# Side-chain chemistry of a minibinder against an archaeal asparaginase/glutaminase domain

A binder at this site has to cover a nonpolar surface of valine, methionine, tryptophan and isoleucine side chains while accommodating the acidic residues and exposed backbone around it. The target was the asparaginase/glutaminase C-terminal domain-containing protein of a Thermoplasmatales archaeon, and the sequence used may be just one domain of it. All structures and binding effects described here were computed, and none was measured.

Target sequence: MCEDVALVYFYPGMRADDIPEKKGIVIMGTGLGHVSKNLLSRLKELIENGSTVVMTSQCLYGRVNLNVYSTGRELLKIGVIPAEDMLPEVAYVKLMWVLAHAKDREEIKKLMLTNIAGEIGDRTLY

Starting minibinder, 75 residues: MSEEERELARELAKSLAGASMEELPEMMRRVIKYFRRNRGIIESEELLRALMEIMKEVEEEMRRKKKKKRKRKRR

Predicted structure:
């Protein structure tokens, strides 16, 4: 297990330094996975330094969609992984396991985006 | 937390500590069950904290077992 993972609740006043440097970072964004634009450079720095960043939603039944707004598209460009409708705590624990067992960053991304046992809902059911 | 919920957390912690890639589906089923079973009854943050505490206990137990096994092989 990789215990070097943070679960970070986004709020509008959050500063870049409130996001710790960890091997894994699960962000609980608002709505479709929103964070304020001032956090982009911090997240980019963390990813460039080897961190895996996963976006989840604070909404109980929310589904992340980073393609619908400009800041979201920038998050995708820097390498943030959209966790769809995965519960943040499920994503946190999944990431702890994945970081300890995946061979490289591509396998980490693949495993996090793959529905293994129902942690990600069926996309055909809008 | 009920005793049943503590047992689920213990089983999950053991899976997390020992699960291979082959065992990933069963491990993930246990993760989902743990967080979804208590939806609306126990705060998800409390469930996560309890799981993290139990995981520390399980991982320390596993380290002690590995240490004893290494000592036997050196003889």
């Amino acid at each position: 297990m990789c215990e070097d993972v943070a679960l970070v609740y986004f709020y509008p006043g959050m500063r870049a330094d409130d996001i710790p440097e960890k091997k894994g970072i699960v962000i609980m964004g608002t709505g479709l996975g929103h964070v304020s634009k001032n956090l982009l450079s911090r997240l980019k720095e963390l990813i460039e330094n080897g961190s895996t960043v996963v976006m989840t939603s604070q909404c109980l039944y929310g589904r992340v969609n980073l393609n619908v707004y400009s800041t979201g598209r920038e998050l995708l460009k820097i390498g943030v992984i959209p966790a769809e409708d995965m519960l943040p705590e499920v994503a946190y624990v999944k990431l702890m396991w994945v970081l300890a067992h995946a061979k490289d960053r591509e396998e980490i991304k693949k495993l996090m985006l793959t529905n293994i046992a129902g942690e990600i809902g069926d996309r055909t059911l809008y | 937390m009920s005793e049943e919920e503590r047992e689920l957390a213990r089983e999950l912690a053991k899976s997390l500590a020992g699960a291979s890639m082959e065992e990933l589906p069963e491990m993930m089923r246990r993760v989902i069950k743990y967080f979804r079973r208590n939806r609306g009854i126990i705060e998800s943050e409390e469930l996560l904290r309890a799981l993290m505490e139990i995981m520390k206990e399980v991982e320390e137990e596993m380290r002690r077992k590995k240490k004893k096994k290494r000592k036997r092989k050196r003889r």

In the starting model, the binder's second helix laid L24, M28, V31, I32 and F35 across target V90, V93, K94, W97 and the loop from I116 to E119. Its first helix reached target M1 and V93, and its third lay along target E89, Y92 and M96. Each trial mutated the best design so far, called the template, and was compared with it.

## Helices 1 and 3 around target V93

Trial 1 introduced L51F in helix 3, and it scored below the template. Binder L51 had only grazed target V93. With phenylalanine there, the complex could not be modelled with confidence, so there were no new contacts to read. A rigid ring may fit this space less well than leucine.

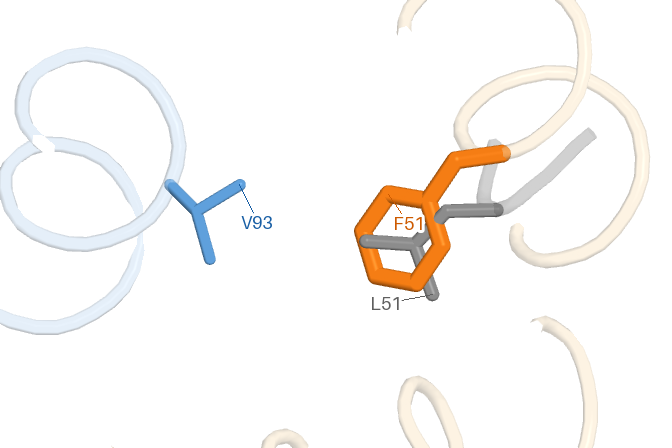
L51F beside target V93, with the old side chain in gray, the new one in orange and the target in blue. In every panel, a dashed line is a polar contact in that particular model; the text follows the consensus of the predictions, so the two can differ.

In trial 2, L16F in helix 1 increased predicted affinity. The leucine had touched target M1 and V93, whereas the phenylalanine lay against V93 and M96, and the binder shifted on the surface. Binder L12 reached target M96, binder I32 reached target V90, and the backbone hydrogen bond to target H101 passed from binder A19 to A17. Binder M21 and M27 lost target L111 and W97, respectively. Aromatic rings pack well against methionine, but the gain may have come from the resettled interface as a whole. L16F was carried forward.

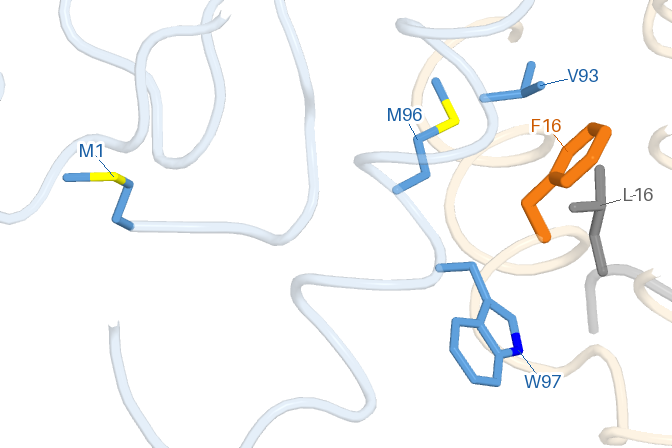
L16F with target M1, V93, M96 and W97.

Trial 3 made L12F, a turn earlier in the same helix, and predicted affinity decreased. The ring kept leucine's contact with target M96 and added V93. However, binder V31 came away from target V90 and V93, and binder L51 from target Y92. The extra bulk seems to have won a local contact at the expense of packing by the other helices.

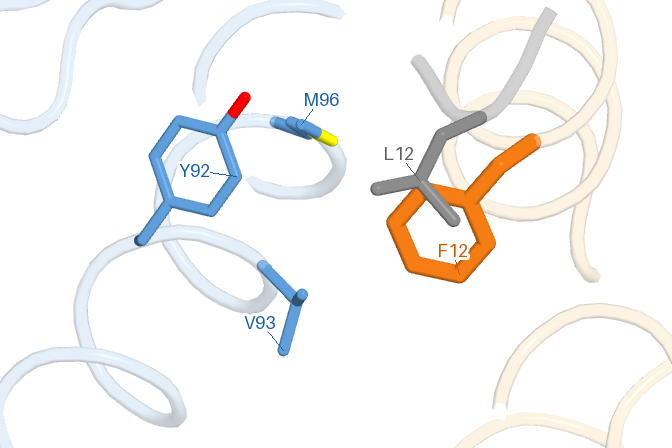
L12F with target Y92, V93 and M96.

Trial 4 applied L51F to the template that now carried F16, and it scored far below that template. Binder L51 had by then settled against target Y92 and V93, while the phenylalanine variant again had no reliable placement. The larger penalty suggests that a better-seated leucine had more to lose.

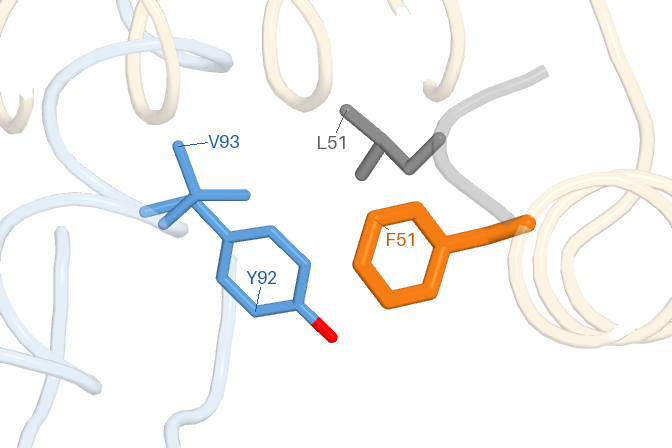
L51F, overlaid on the template's pose, with target Y92 and V93.

## The interface edges and helix 2

Trial 5 combined A13M+F16W+I42V, and predicted affinity decreased sharply. In the template, binder A13 touched target E3 and M96, F16 touched target V93 and M96, and I42, in the loop before helix 3, touched target Y9. The variant gave no trustworthy complex. Enlarging neighbouring side chains on helix 1 could have crowded the surface near target M96, but the loss cannot be assigned to any one mutation.

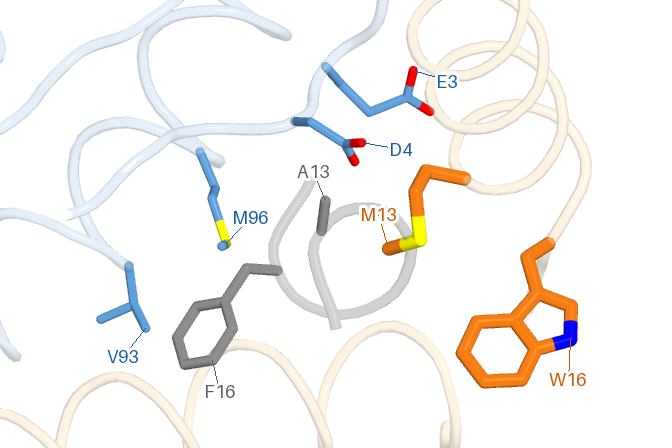
F16W and A13M, overlaid on the template's pose, with target E3, D4, V93 and M96.

I42Y, in trial 6, scored far below the template. It replaced the compact, branched loop residue lying against target Y9 with a longer aromatic one bearing a hydroxyl. Poor steric fit is plausible, although the model was too uncertain for contacts to explain the result.

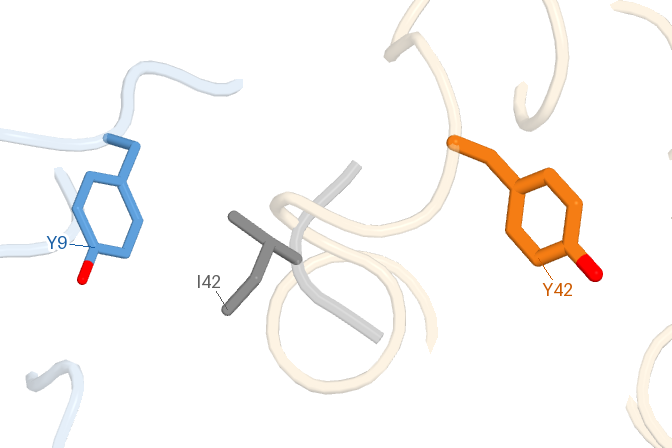
I42Y, overlaid on the template's pose, with target Y9.

Trial 7 combined A13R+A19M+M28L, and predicted affinity increased greatly. On helix 1, R13 kept alanine's contact with target E3 and formed a salt bridge with target D4, a natural pairing for this acidic edge. In the following loop, M19 retained the backbone hydrogen bond to target W97, added one to H101 and packed against the tryptophan. On helix 2, L28 stayed against target K94 and I116 but touched A117 in place of E119. Binder L12 lost target M96.

Charge pairing, loop anchoring and altered central packing could each have helped, and no variant separated them. All three mutations entered the template.

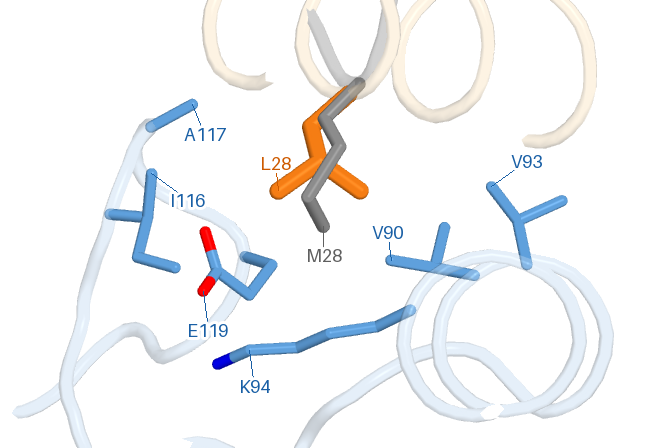
Binder M28L with target V90, V93, K94, I116, A117 and E119.

## The patches at target E89 and I116

Trial 8 placed L47W in helix 3, and the variant scored below the template. Like leucine, tryptophan lay against target E89 and Y92, and it also reached target L7. Binder M21 gained target I116, and binder R36 formed a hydrogen bond to the backbone of target G118. These added contacts do not explain the decline. One possibility is that covering more of a carboxylate without offering an opposite charge was costly.

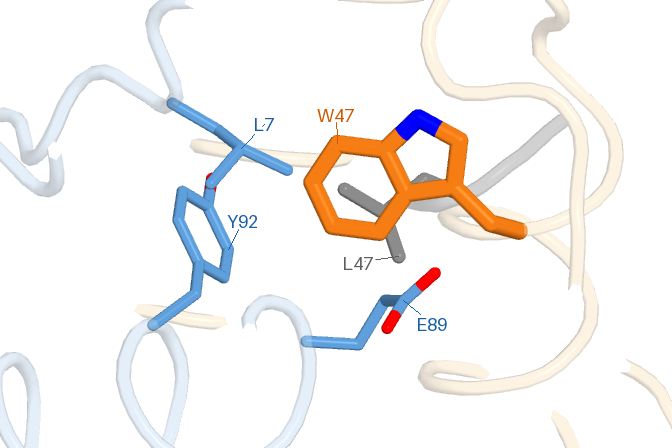
L47W with target L7, E89 and Y92.

With L24I, near the start of helix 2, trial 9 decreased predicted affinity. Leucine had spanned target W97 and I116, but isoleucine touched only W97. The two are equal in size and similarly nonpolar, so shape probably mattered: isoleucine branches next to the backbone and carries less bulk at its tip.

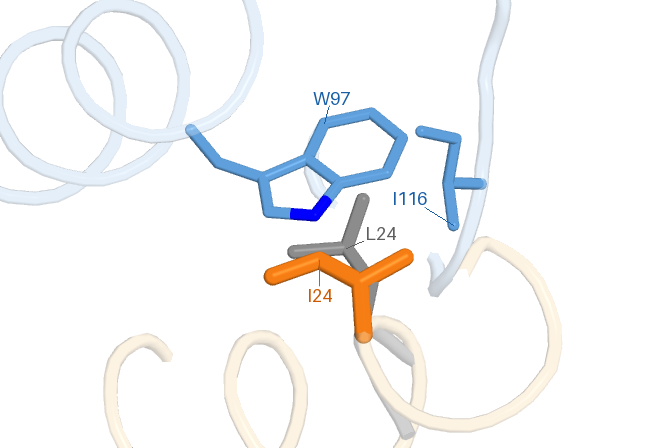
L24I with target W97 and I116.

Trial 10 made L47K, which scored above the template. Lysine gave up leucine's contact with target Y92 and formed a salt bridge with target E89, while binder R39 lost its own bridge to that glutamate. Binder L12, I32 and R36 gained contacts with target M96, A117 and L87, respectively, and binder M19 stopped packing against target W97.

Taken with L47W, this suggests that position 47 was better served by a flexible positive side chain than by more nonpolar surface, though the adjustments elsewhere may have contributed. L47K was carried forward.

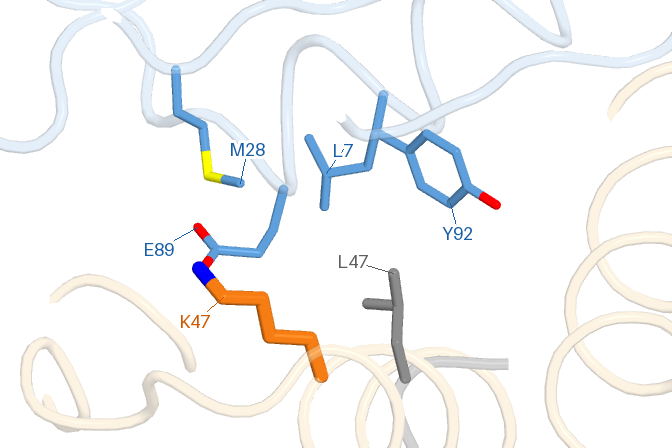
L47K with target L7, M28, E89 and Y92.

## Binder positions 16 and 24 around target W97

Trial 11 was the reversion F16L, and predicted affinity stayed about the same. In this template F16 touched target V93, M96 and W97, of which leucine kept V93 and M96. Binder M19 regained its packing against target W97, and M27 met target V93. Meanwhile binder I32 lost target A117, and R36 lost both target L87 and its hydrogen bond to G118. These changes apparently balanced, so the earlier advantage of phenylalanine seems to have depended on the surrounding sequence. The template kept F16.

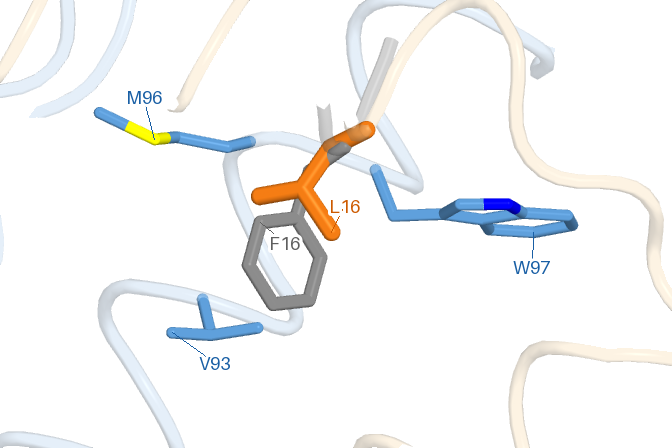
F16L with target V93, M96 and W97.

In trial 12, L24V scored far below the template. Valine still touched target W97 but fell short of I116, and the backbone hydrogen bond from binder A17 to target H101 disappeared. Shortening this side chain appears to have unsettled the nearby end of helix 1 as well.

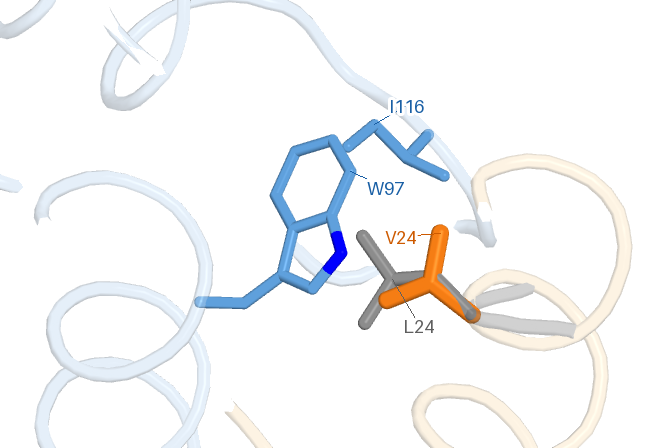
L24V with target W97 and I116.

Trial 13 made L24A, with a large decrease in predicted affinity. Alanine likewise kept only target W97, and binder A17 again lost its bond to target H101. In addition, binder P25 left target I116 and R36 left target L87. This fits a role for leucine in seating helix 2 against the target.

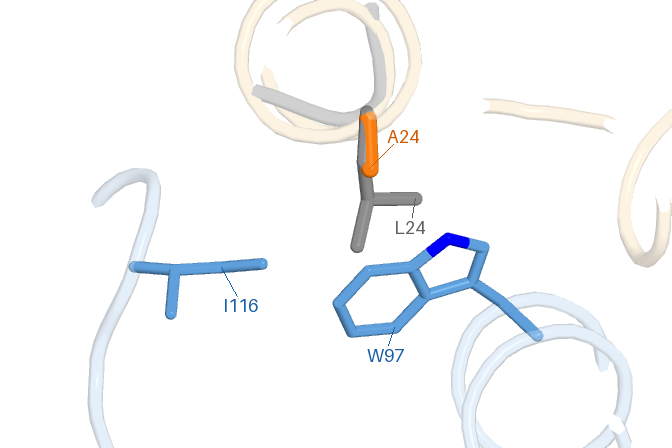
L24A with target W97 and I116.

Trial 14 combined F16L+R37E+E60A and scored about level with the template. Leucine at position 16 again lacked the contact with target W97, and the changes elsewhere matched those of F16L alone. Binder positions 37, in helix 2, and 60, in helix 3, made no consistent contact with the target before or after, which probably explains why changing their charges together had little effect. None of these mutations was kept.

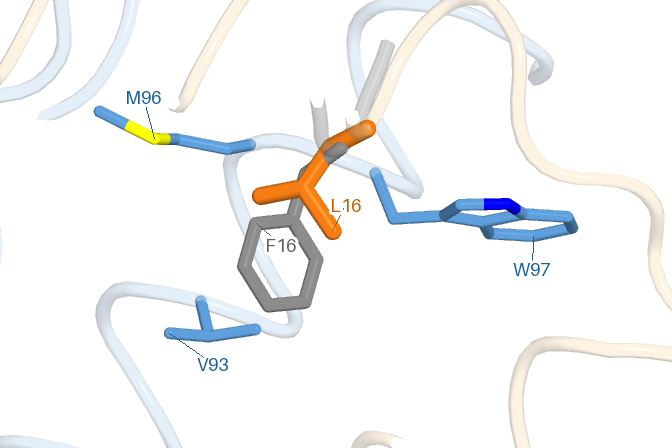
F16L with target V93, M96 and W97.

For L24D, in trial 15, predicted affinity decreased steeply. No dependable binding arrangement emerged once leucine's packing against target W97 and I116 was removed. Aspartate branches at the same carbon as leucine, but its charge would be expected to be costly to bury between those nonpolar side chains.

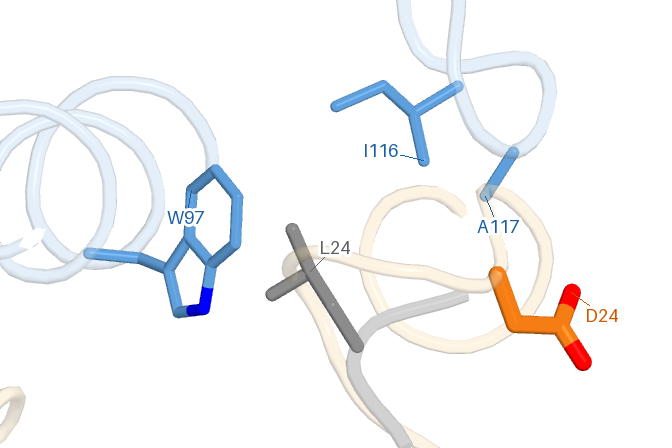
L24D, overlaid on the template's pose, with target W97, I116 and A117.

Trial 16 introduced F16Y, which scored below the template. Tyrosine held on to target V93 and M96 but lost W97, and binder R36 lost target L87. Leucine had given up those same contacts without a penalty, so they are unlikely to be the whole explanation. The hydroxyl may be poorly accommodated in this nonpolar patch, and the compensating contacts seen with leucine did not appear.

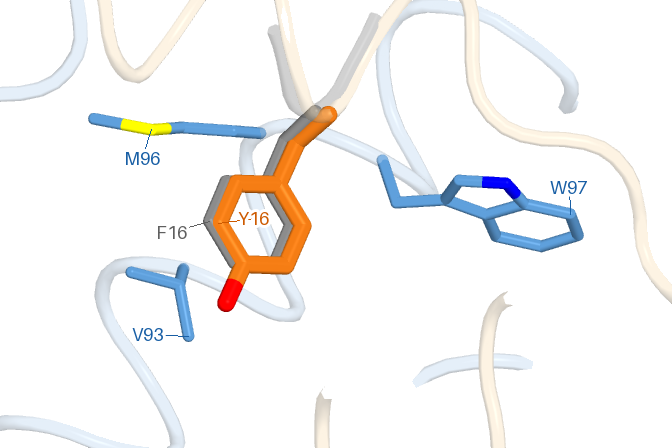
F16Y with target V93, M96 and W97.

## The whole interface

The best design came from trial 10. It carried A13R+L16F+A19M+M28L+L47K and scored far above the starting design, with a confidently predicted interface.

Final sequence: MSEEERELARELRKSFAGMSMEELPEMLRRVIKYFRRNRGIIESEEKLRALMEIMKEVEEEMRRKKKKKRKRKRR

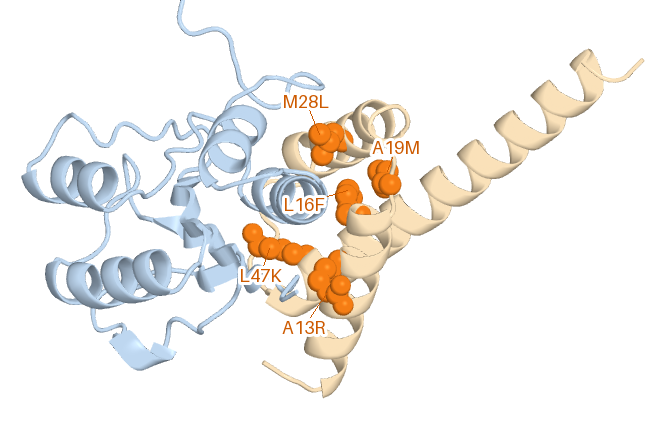
The final complex, with the target in pale blue, the binder in pale orange and the side chains that differ from the start as orange spheres.

The predictions favor a closely fitted nonpolar center. Binder position 24 needs leucine to span target W97 and I116, as isoleucine did worse and valine, alanine and aspartate far worse. Position 16 suits phenylalanine against target V93, M96 and W97, with leucine about as good in the later template. Binder L12, I42 and L51 were each preferable to the aromatic replacement tried. Binder L28, V31 and I32 complete the central packing, although their individual contributions were not tested.

At the edges, the predictions favor positive side chains facing the target's acids: binder K47 at target E89 and, on the evidence of a combined trial only, R13 at target D4. The modelled interface also has hydrogen bonds from the backbone of binder A17 and M19 to the target's W97 and H101 patch, and from binder R36 and R39 to the backbone of target G118 and L60. The changes to avoid are a shorter, differently branched or charged residue at 24, a hydroxyl on the ring at 16, and aromatic bulk at 12, 42, 47 or 51, even where it adds local contacts.